# Side Chains at a Nanobody Interface with PemK

The nanobody (VHH) studied here covers a surface of strands and loops on the growth inhibitor PemK from Sphingomonas, where hydrophobic side chains lie beside positively charged ones.

Target sequence: MKFVRGMIVVGAGKGDFSGKPRPFLIVRSDLFADHATISLCPLTSVISGTNLFRVSLEASAETGLFRDSEIQIDKVDTLDRNKIVKIIGTIPITTMTRVDDALRRWLEL

Starting nanobody: QLQLVESGGGLVQAGGSMRLSCAASRNIKDDAVGWHRQAPGKQRELVAKIAKGEITYADSVKGRFTISRDNTKNTVYLQMNSLKVEDTAVYYCAAGKESSIWYYWGQGTQVTVSS

A model of the two together, with the target as the first chain:
């Protein structure tokens, strides 16, 4: 499987205590596509409503989600590429721009 | 594991009706279930879904299409009335439960609406 920035994937995150599949947004630069680890942000359907370190994401056929979700910038993490089991969708370019802004803000870049 | 198999597609004249069926390999009472479609050269779009007892339709099909579920038969239906040429697409059944993911997909059934 080739993992590209902006993909929504399913994997077992570090905080996935039930073993249930969790969706993640790949935020790792494609310049490092061959790297063994992948930086990503988990998604949640528990809506906080804050826009500072969360990015809203609509459910759609393109995202592979059946509920509106938030991309959790404040929980950016890494997984080994072999812990990703499925690609379920992609986010719109306009949403990816908001993710970029939120990452810069969270990381003070 | 869950397998989904669509049936009931085919050729129909504009203004006609058709019912699609989606047979599931297990009970799907607690799953979100839905129908999506993809017309040639277009993105796949949601048509209708049932999630936690709530039914949602795309604006383009409201009043014409009805989604339903028969839990005794593990089957999801899409009743399509007043069909238009723009309803021509491959129709996909999908289901999911954990983490709001459409995890399971059928192989699709072709619906062709002729004028």
């Amino acid at each position: 499987m080739k993992f590209v920035r902006g993909m929504i994937v399913v994997g077992a995150g570090k905080g996935d205590f039930s073993g249930k599949p969790r969706p993640f947004l790949i935020v790792r630069s494609d310049l490092f596509a061959d790297h063994a680890t992948i930086s990503l942000c988990p998604l949640t359907s528990v809506i906080s409503g804050t826009n500072l370190f969360r990015v809203s994401l609509e459910a759609s056929a393109e995202t592979g989600l059946f509920r509106d979700s938030e991309i959790q910038i404040d929980k950016v993490d890494t997984l080994d590429r072999n812990k990703i089991v499925k690609i379920i969708g992609t986010i719109p370019i306009t949403t990816m721009t908001r993710v970029d802004d939120a990452l810069r803000r969270w990381l003070e870049l | 594991q869950l397998q989904l198999v669509e049936s009931g597609g085919g050729l129909v004249q504009a203004g006609g009706s058709m019912r699609l069926s989606c047979a599931a390999s297990r009970n799907i009472k607690d799953d979100a279930v839905g129908w999506h479609r993809q017309a040639p050269g277009k993105q796949r779009e949601l048509v209708a879904k049932i999630a936690k007892g709530e039914i949602t339709y795309a604006d383009s099909v409201k009043g014409r299409f009805t989604i339903s579920r028969d839990n005794t038969k593990n089957t999801v239906y899409l009743q399509m009335n007043s069909l238009k040429v723009e309803d021509t697409a491959v129709y996909y059944c999908a289901a999911g439960k954990e983490s709001s993911i459409w995890y399971y997909w059928g192989q699709g059934t072709q619906v062709t609406v002729s004028s």

All structures and binding outcomes here are computed, and none is measured. Numbering is sequential along each chain, with no antibody scheme.

The target's strands contribute V10, P23, K86 and I88, while its loops contribute K20, P21, S45, A61 and G64 through R67. Each variant makes one swap in the parent sequence, meaning the best nanobody so far, and is compared with it.

## CDR3 and CDR2 against the target's loops

Problem: In the binder's CDR3, S99 hydrogen-bonds to the backbone of target P21 and rests against P23. What is the effect of S99G on binding?

Solution: Positive, by prediction, and S99G is carried forward. G99 only grazes target P21, P23 and L65, so contacts do not explain the gain. Serine may have held the loop in a less favorable shape.

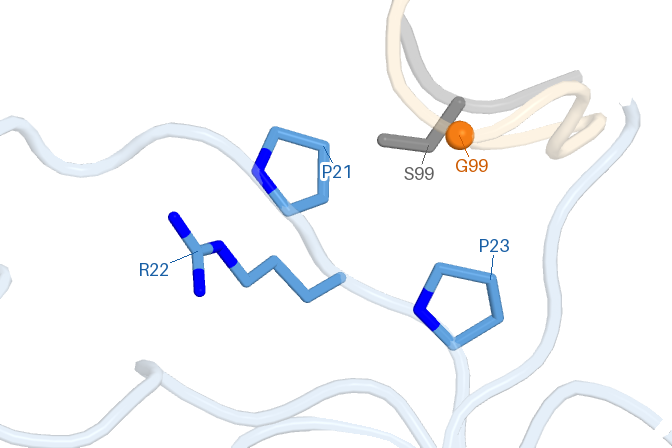
S99G near target P21, R22 and P23, with the old side chain gray, the new residue orange and target residues blue. Here and below, any dashes link polar atoms that lie close in one sampled model; some don't hold up in repeat predictions, and the text doesn't count them.

Problem: The binder's A51, in CDR2, just brushes target F66. How does A51V look for binding?

Solution: Promising: predicted binding improves greatly, and V51 joins the parent sequence. Valine lies against target F66 and R67, probably filling space that alanine leaves empty.

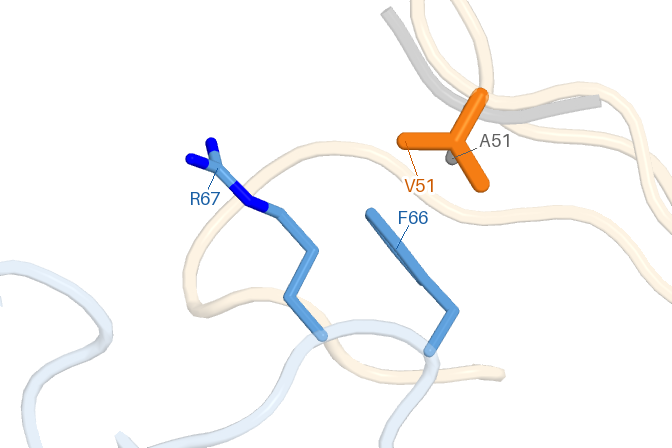
A51V beside target F66 and R67.

Problem: S100 in CDR3 hydrogen-bonds to target S45, shares a backbone hydrogen bond with F66, and contacts F66 and R67. Colleagues disagree over whether S100T helps or hurts. What is your opinion?

Solution: It is predicted to bind far more poorly. No reliable bound structure emerges, but threonine's added methyl group may crowd this closely paired stretch of backbone.

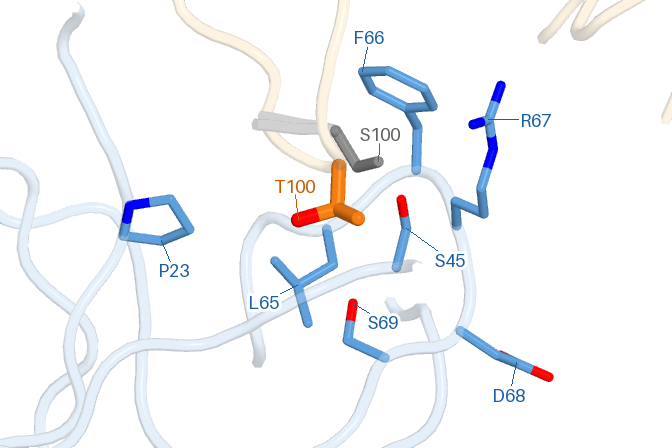
S100T amid target residues including S45, F66 and R67.

Problem: W102 in CDR3 lies across target G64, L65 and F66, with a backbone hydrogen bond to G64. Is the W102R variant a weaker or stronger partner?

Solution: Much weaker, the prediction suggests, with no dependable placement on the target. Flexible, charged arginine probably cannot replace a broad ring on this nonpolar patch.

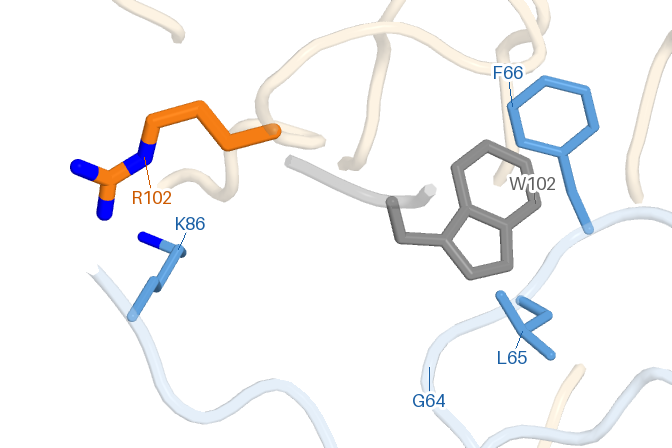
W102R overlaid on the parent's pose, with target G64, L65, F66 and K86.

Problem: The binder's G99 lightly touches target P21, P23 and L65. Does G99F belong under stronger binder, weaker binder or no change?

Solution: Essentially no predicted change, so glycine stays. F99 presses against target P21, R22 and P23, while binder E98 loses its contact with P21. There is apparently room for a ring, but gain and loss may cancel.

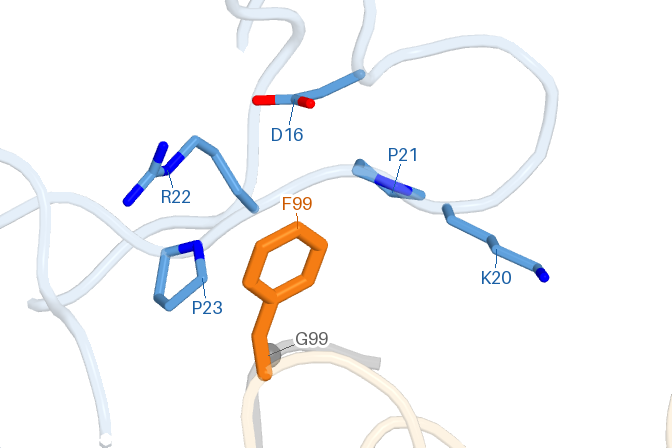
G99F with target D16, K20, P21, R22 and P23.

## CDR3 around the target's F66 and strands

Problem: G96 in CDR3 makes only glancing contact with target F66. What is the effect of G96M on binding?

Solution: Negative, and strongly so in the prediction. The complex cannot be modelled with confidence; there may be no room for a long side chain here.

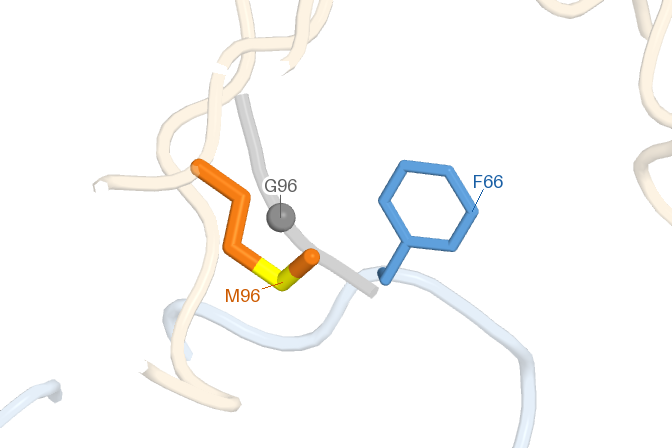
G96M next to target F66.

Problem: The binder's W102 covers target G64, L65 and F66. How does W102M look?

Solution: Poor; predicted binding deteriorates sharply, leaving no trustworthy pose. Methionine is nonpolar, which suggests that tryptophan's size and flat shape matter beyond its hydrophobicity.

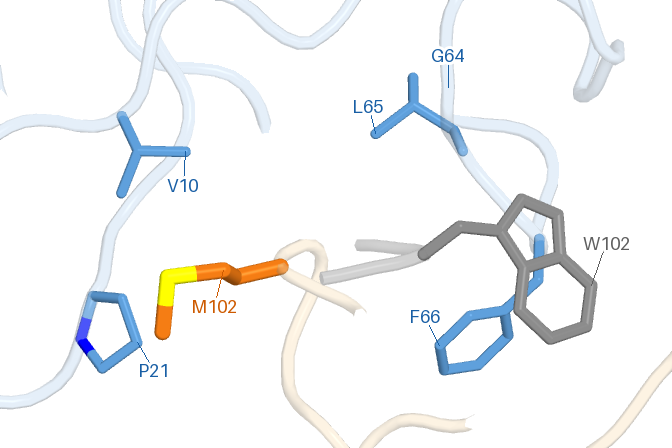
W102M overlaid on the parent's pose, with target V10, P21 and G64 through F66.

Problem: G96I puts a branched side chain where the binder's glycine skims target F66. A colleague asks how it compares with the parent sequence. What do you say?

Solution: It is expected to bind far more poorly, and its placement is uncertain. Like methionine, isoleucine may crowd its neighbors or disfavor a backbone shape that glycine allows.

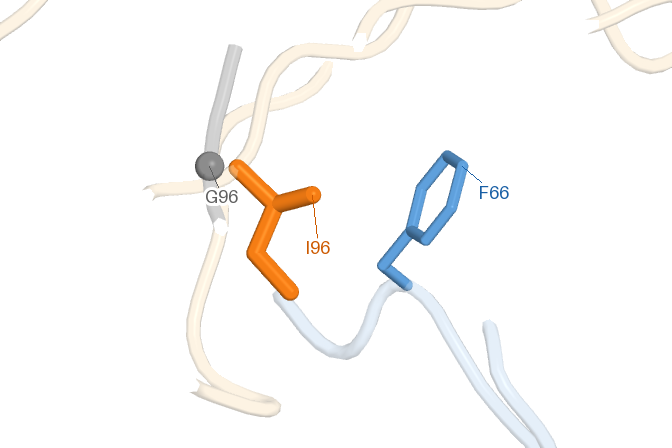
G96I beside target F66.

Problem: I101 in CDR3 nestles among the target's strand residues V10, P23 and I88. Does I101F make a weaker or stronger partner?

Solution: Far weaker, as modelled. F101 touches the same three residues, and binder S100 gains a backbone hydrogen bond with target R67. However, binder V51, E98 and S100 lose their packing against target R67, P21 and F66, respectively. The larger ring seems to fit only by displacing its neighbors.

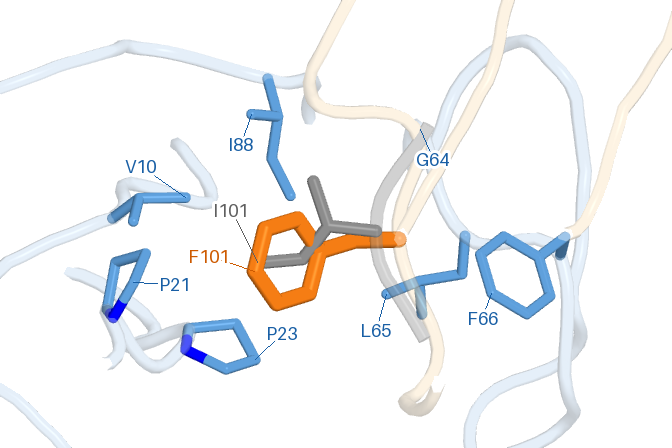
I101F among target residues including V10, P23 and I88.

Problem: The binder's G96 sits at the edge of target F66. Sort G96L into a bin: stronger binder, weaker binder or no change.

Solution: Weaker binder, by a wide predicted margin and without a convincing complex. Leucine branches farther from the backbone than isoleucine yet fares similarly, pointing to bulk or the loss of glycine's flexibility.

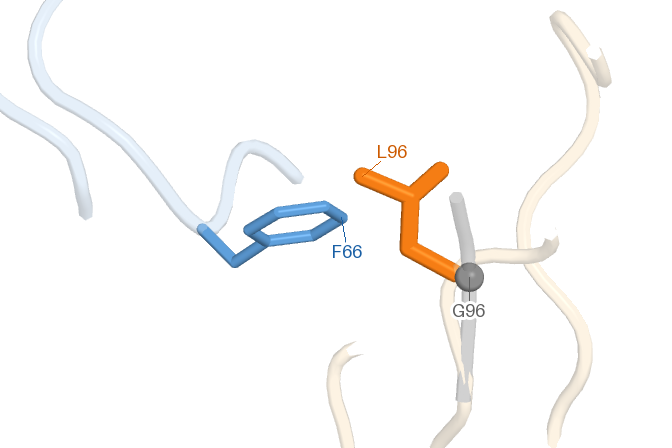
G96L overlaid on the parent's pose, with target F66.

Problem: The binder's S100 hydrogen-bonds to target S45 and the F66 backbone, and leans on F66 and R67. What effect does S100M have?

Solution: A strongly negative one, by prediction. M100 keeps the backbone bond and contacts target P23, L43, T44, S45 and L65, while binder R44 gains contact with target A61. The S45 hydrogen bond disappears, however, and binder V51, E98 and I101 lose packing against target R67, P21 and V10, respectively. As with threonine, extra bulk probably disturbs the loop's fit.

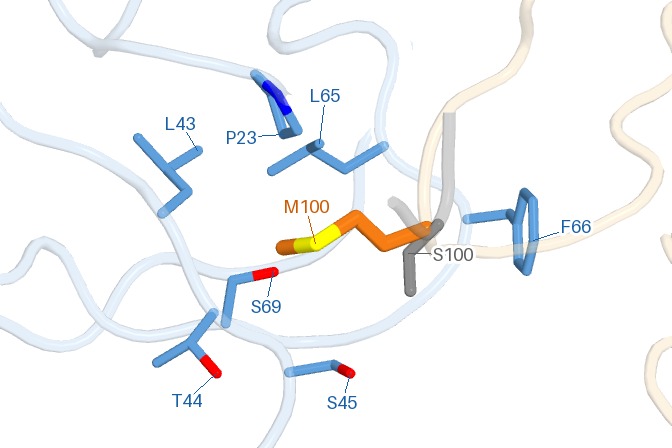
S100M with target residues including P23, L43, T44, S45 and L65.

Problem: Y103 in CDR3 rests on target V10, P21 and K86, and its backbone hydrogen-bonds to K86. How does Y103D look for binding?

Solution: Poor; computed binding falls steeply, and no bound arrangement is reliable. Any attraction between aspartate and K86 seems insufficient to replace the ring's packing.

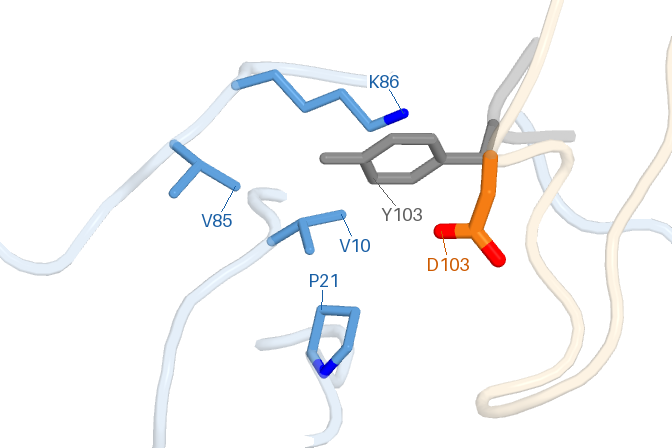
Y103D near target V10, P21, V85 and K86.

Problem: W102N puts a small amide where the binder's tryptophan spans target G64, L65 and F66. A colleague would value your opinion: is binding better, poorer or comparable?

Solution: Far poorer, according to the prediction, which settles on no clear pose. Asparagine is probably too short and polar to cover this patch.

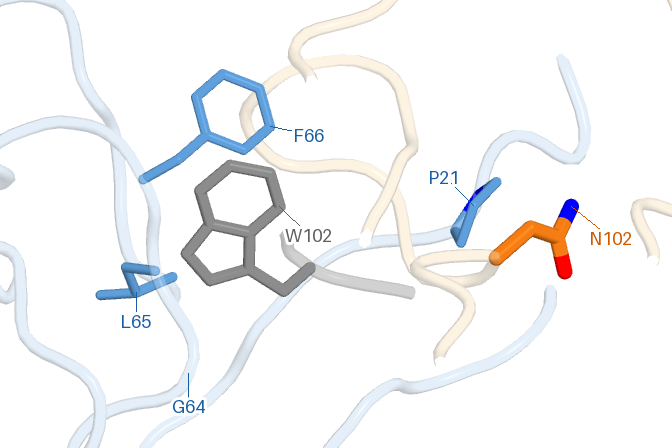
W102N overlaid on the parent's pose, with target P21, G64, L65 and F66.

## Around the target's R67, G64 and K86

Problem: The binder's K52, in CDR2, lies close to target R67, which is also positively charged. Is the K52D variant a weaker or stronger partner?

Solution: Stronger, the model suggests, and D52 enters the parent sequence. Aspartate forms a salt bridge with R67, likely turning repulsion into attraction.

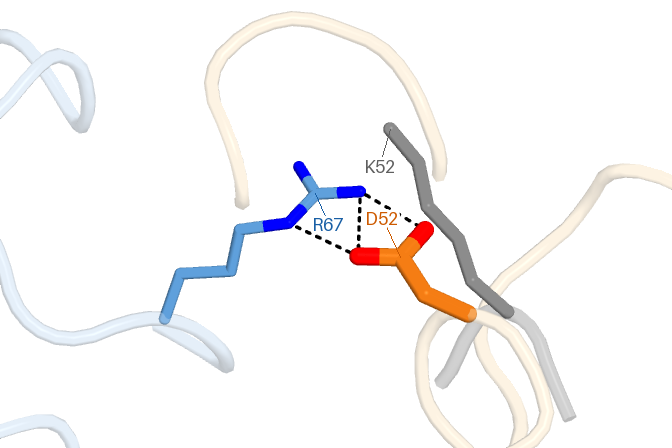
K52D beside target R67.

Problem: The binder's W102 still lies over target G64, L65 and F66. Which bin takes W102D: stronger, weaker or unchanged?

Solution: Much weaker in the prediction, with no credible docking. Aspartate presumably gives up the ring's coverage and places a charge against a nonpolar surface.

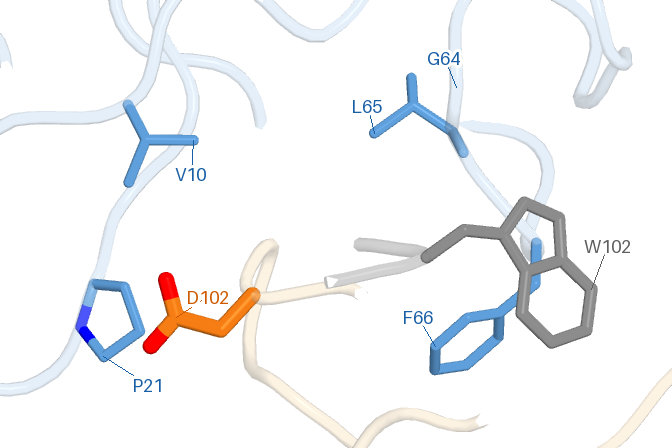
W102D overlaid on the parent's pose, with target V10, P21 and G64 through F66.

Problem: The binder's Y103 now contacts target P21 and K86, keeping its backbone hydrogen bond to K86. What is the effect of Y103W?

Solution: Negative, with a large predicted loss. W103 retains both interactions with K86 but trades target P21 for V10, and binder S100 loses its hydrogen bond to target S45. The larger ring may shift CDR3, so aromatic character alone seems insufficient.

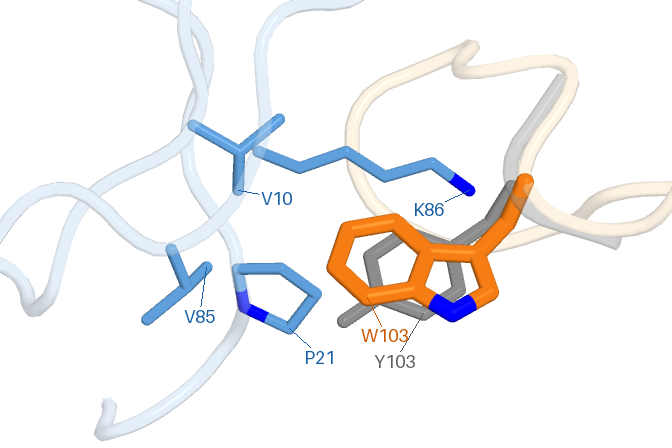
Y103W near target V10, P21, V85 and K86.

## The whole interface

The best design combines S99G, A51V and K52D. It ranks far above the start in predicted binding, and its interface is modelled with confidence.

Final nanobody: QLQLVESGGGLVQAGGSMRLSCAASRNIKDDAVGWHRQAPGKQRELVAKIVDGEITYADSVKGRFTISRDNTKNTVYLQMNSLKVEDTAVYYCAAGKEGSIWYYWGQGTQVTVSS

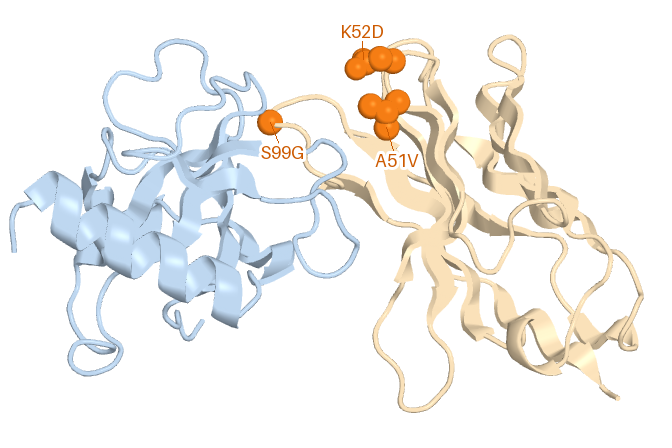
The final complex, with the target pale blue, the binder pale orange and the side chains that differ from the start as orange spheres.

The predictions favor a binder that surrounds the target's G64 to R67 loop. In CDR2, they favor valine at 51 against target F66 and R67, and aspartate over lysine at 52, opposite R67. Binder A32 and K49 also meet F66, and H36 meets target A61, though no swap tests these positions.

In CDR3, the predictions favor a small hydrogen-bonding serine at 100, isoleucine at 101 on the hydrophobic strand patch, tryptophan's broad ring at 102, and tyrosine at 103 against target P21 and K86. Glycine is preferred at 96, while 99 accepts glycine or phenylalanine about equally.

They argue against added bulk at binder positions 96, 100 and 101, against giving up the ring at 102, and against aspartate or tryptophan at 103. On this surface, a new contact seems most useful when it leaves the neighboring ones intact.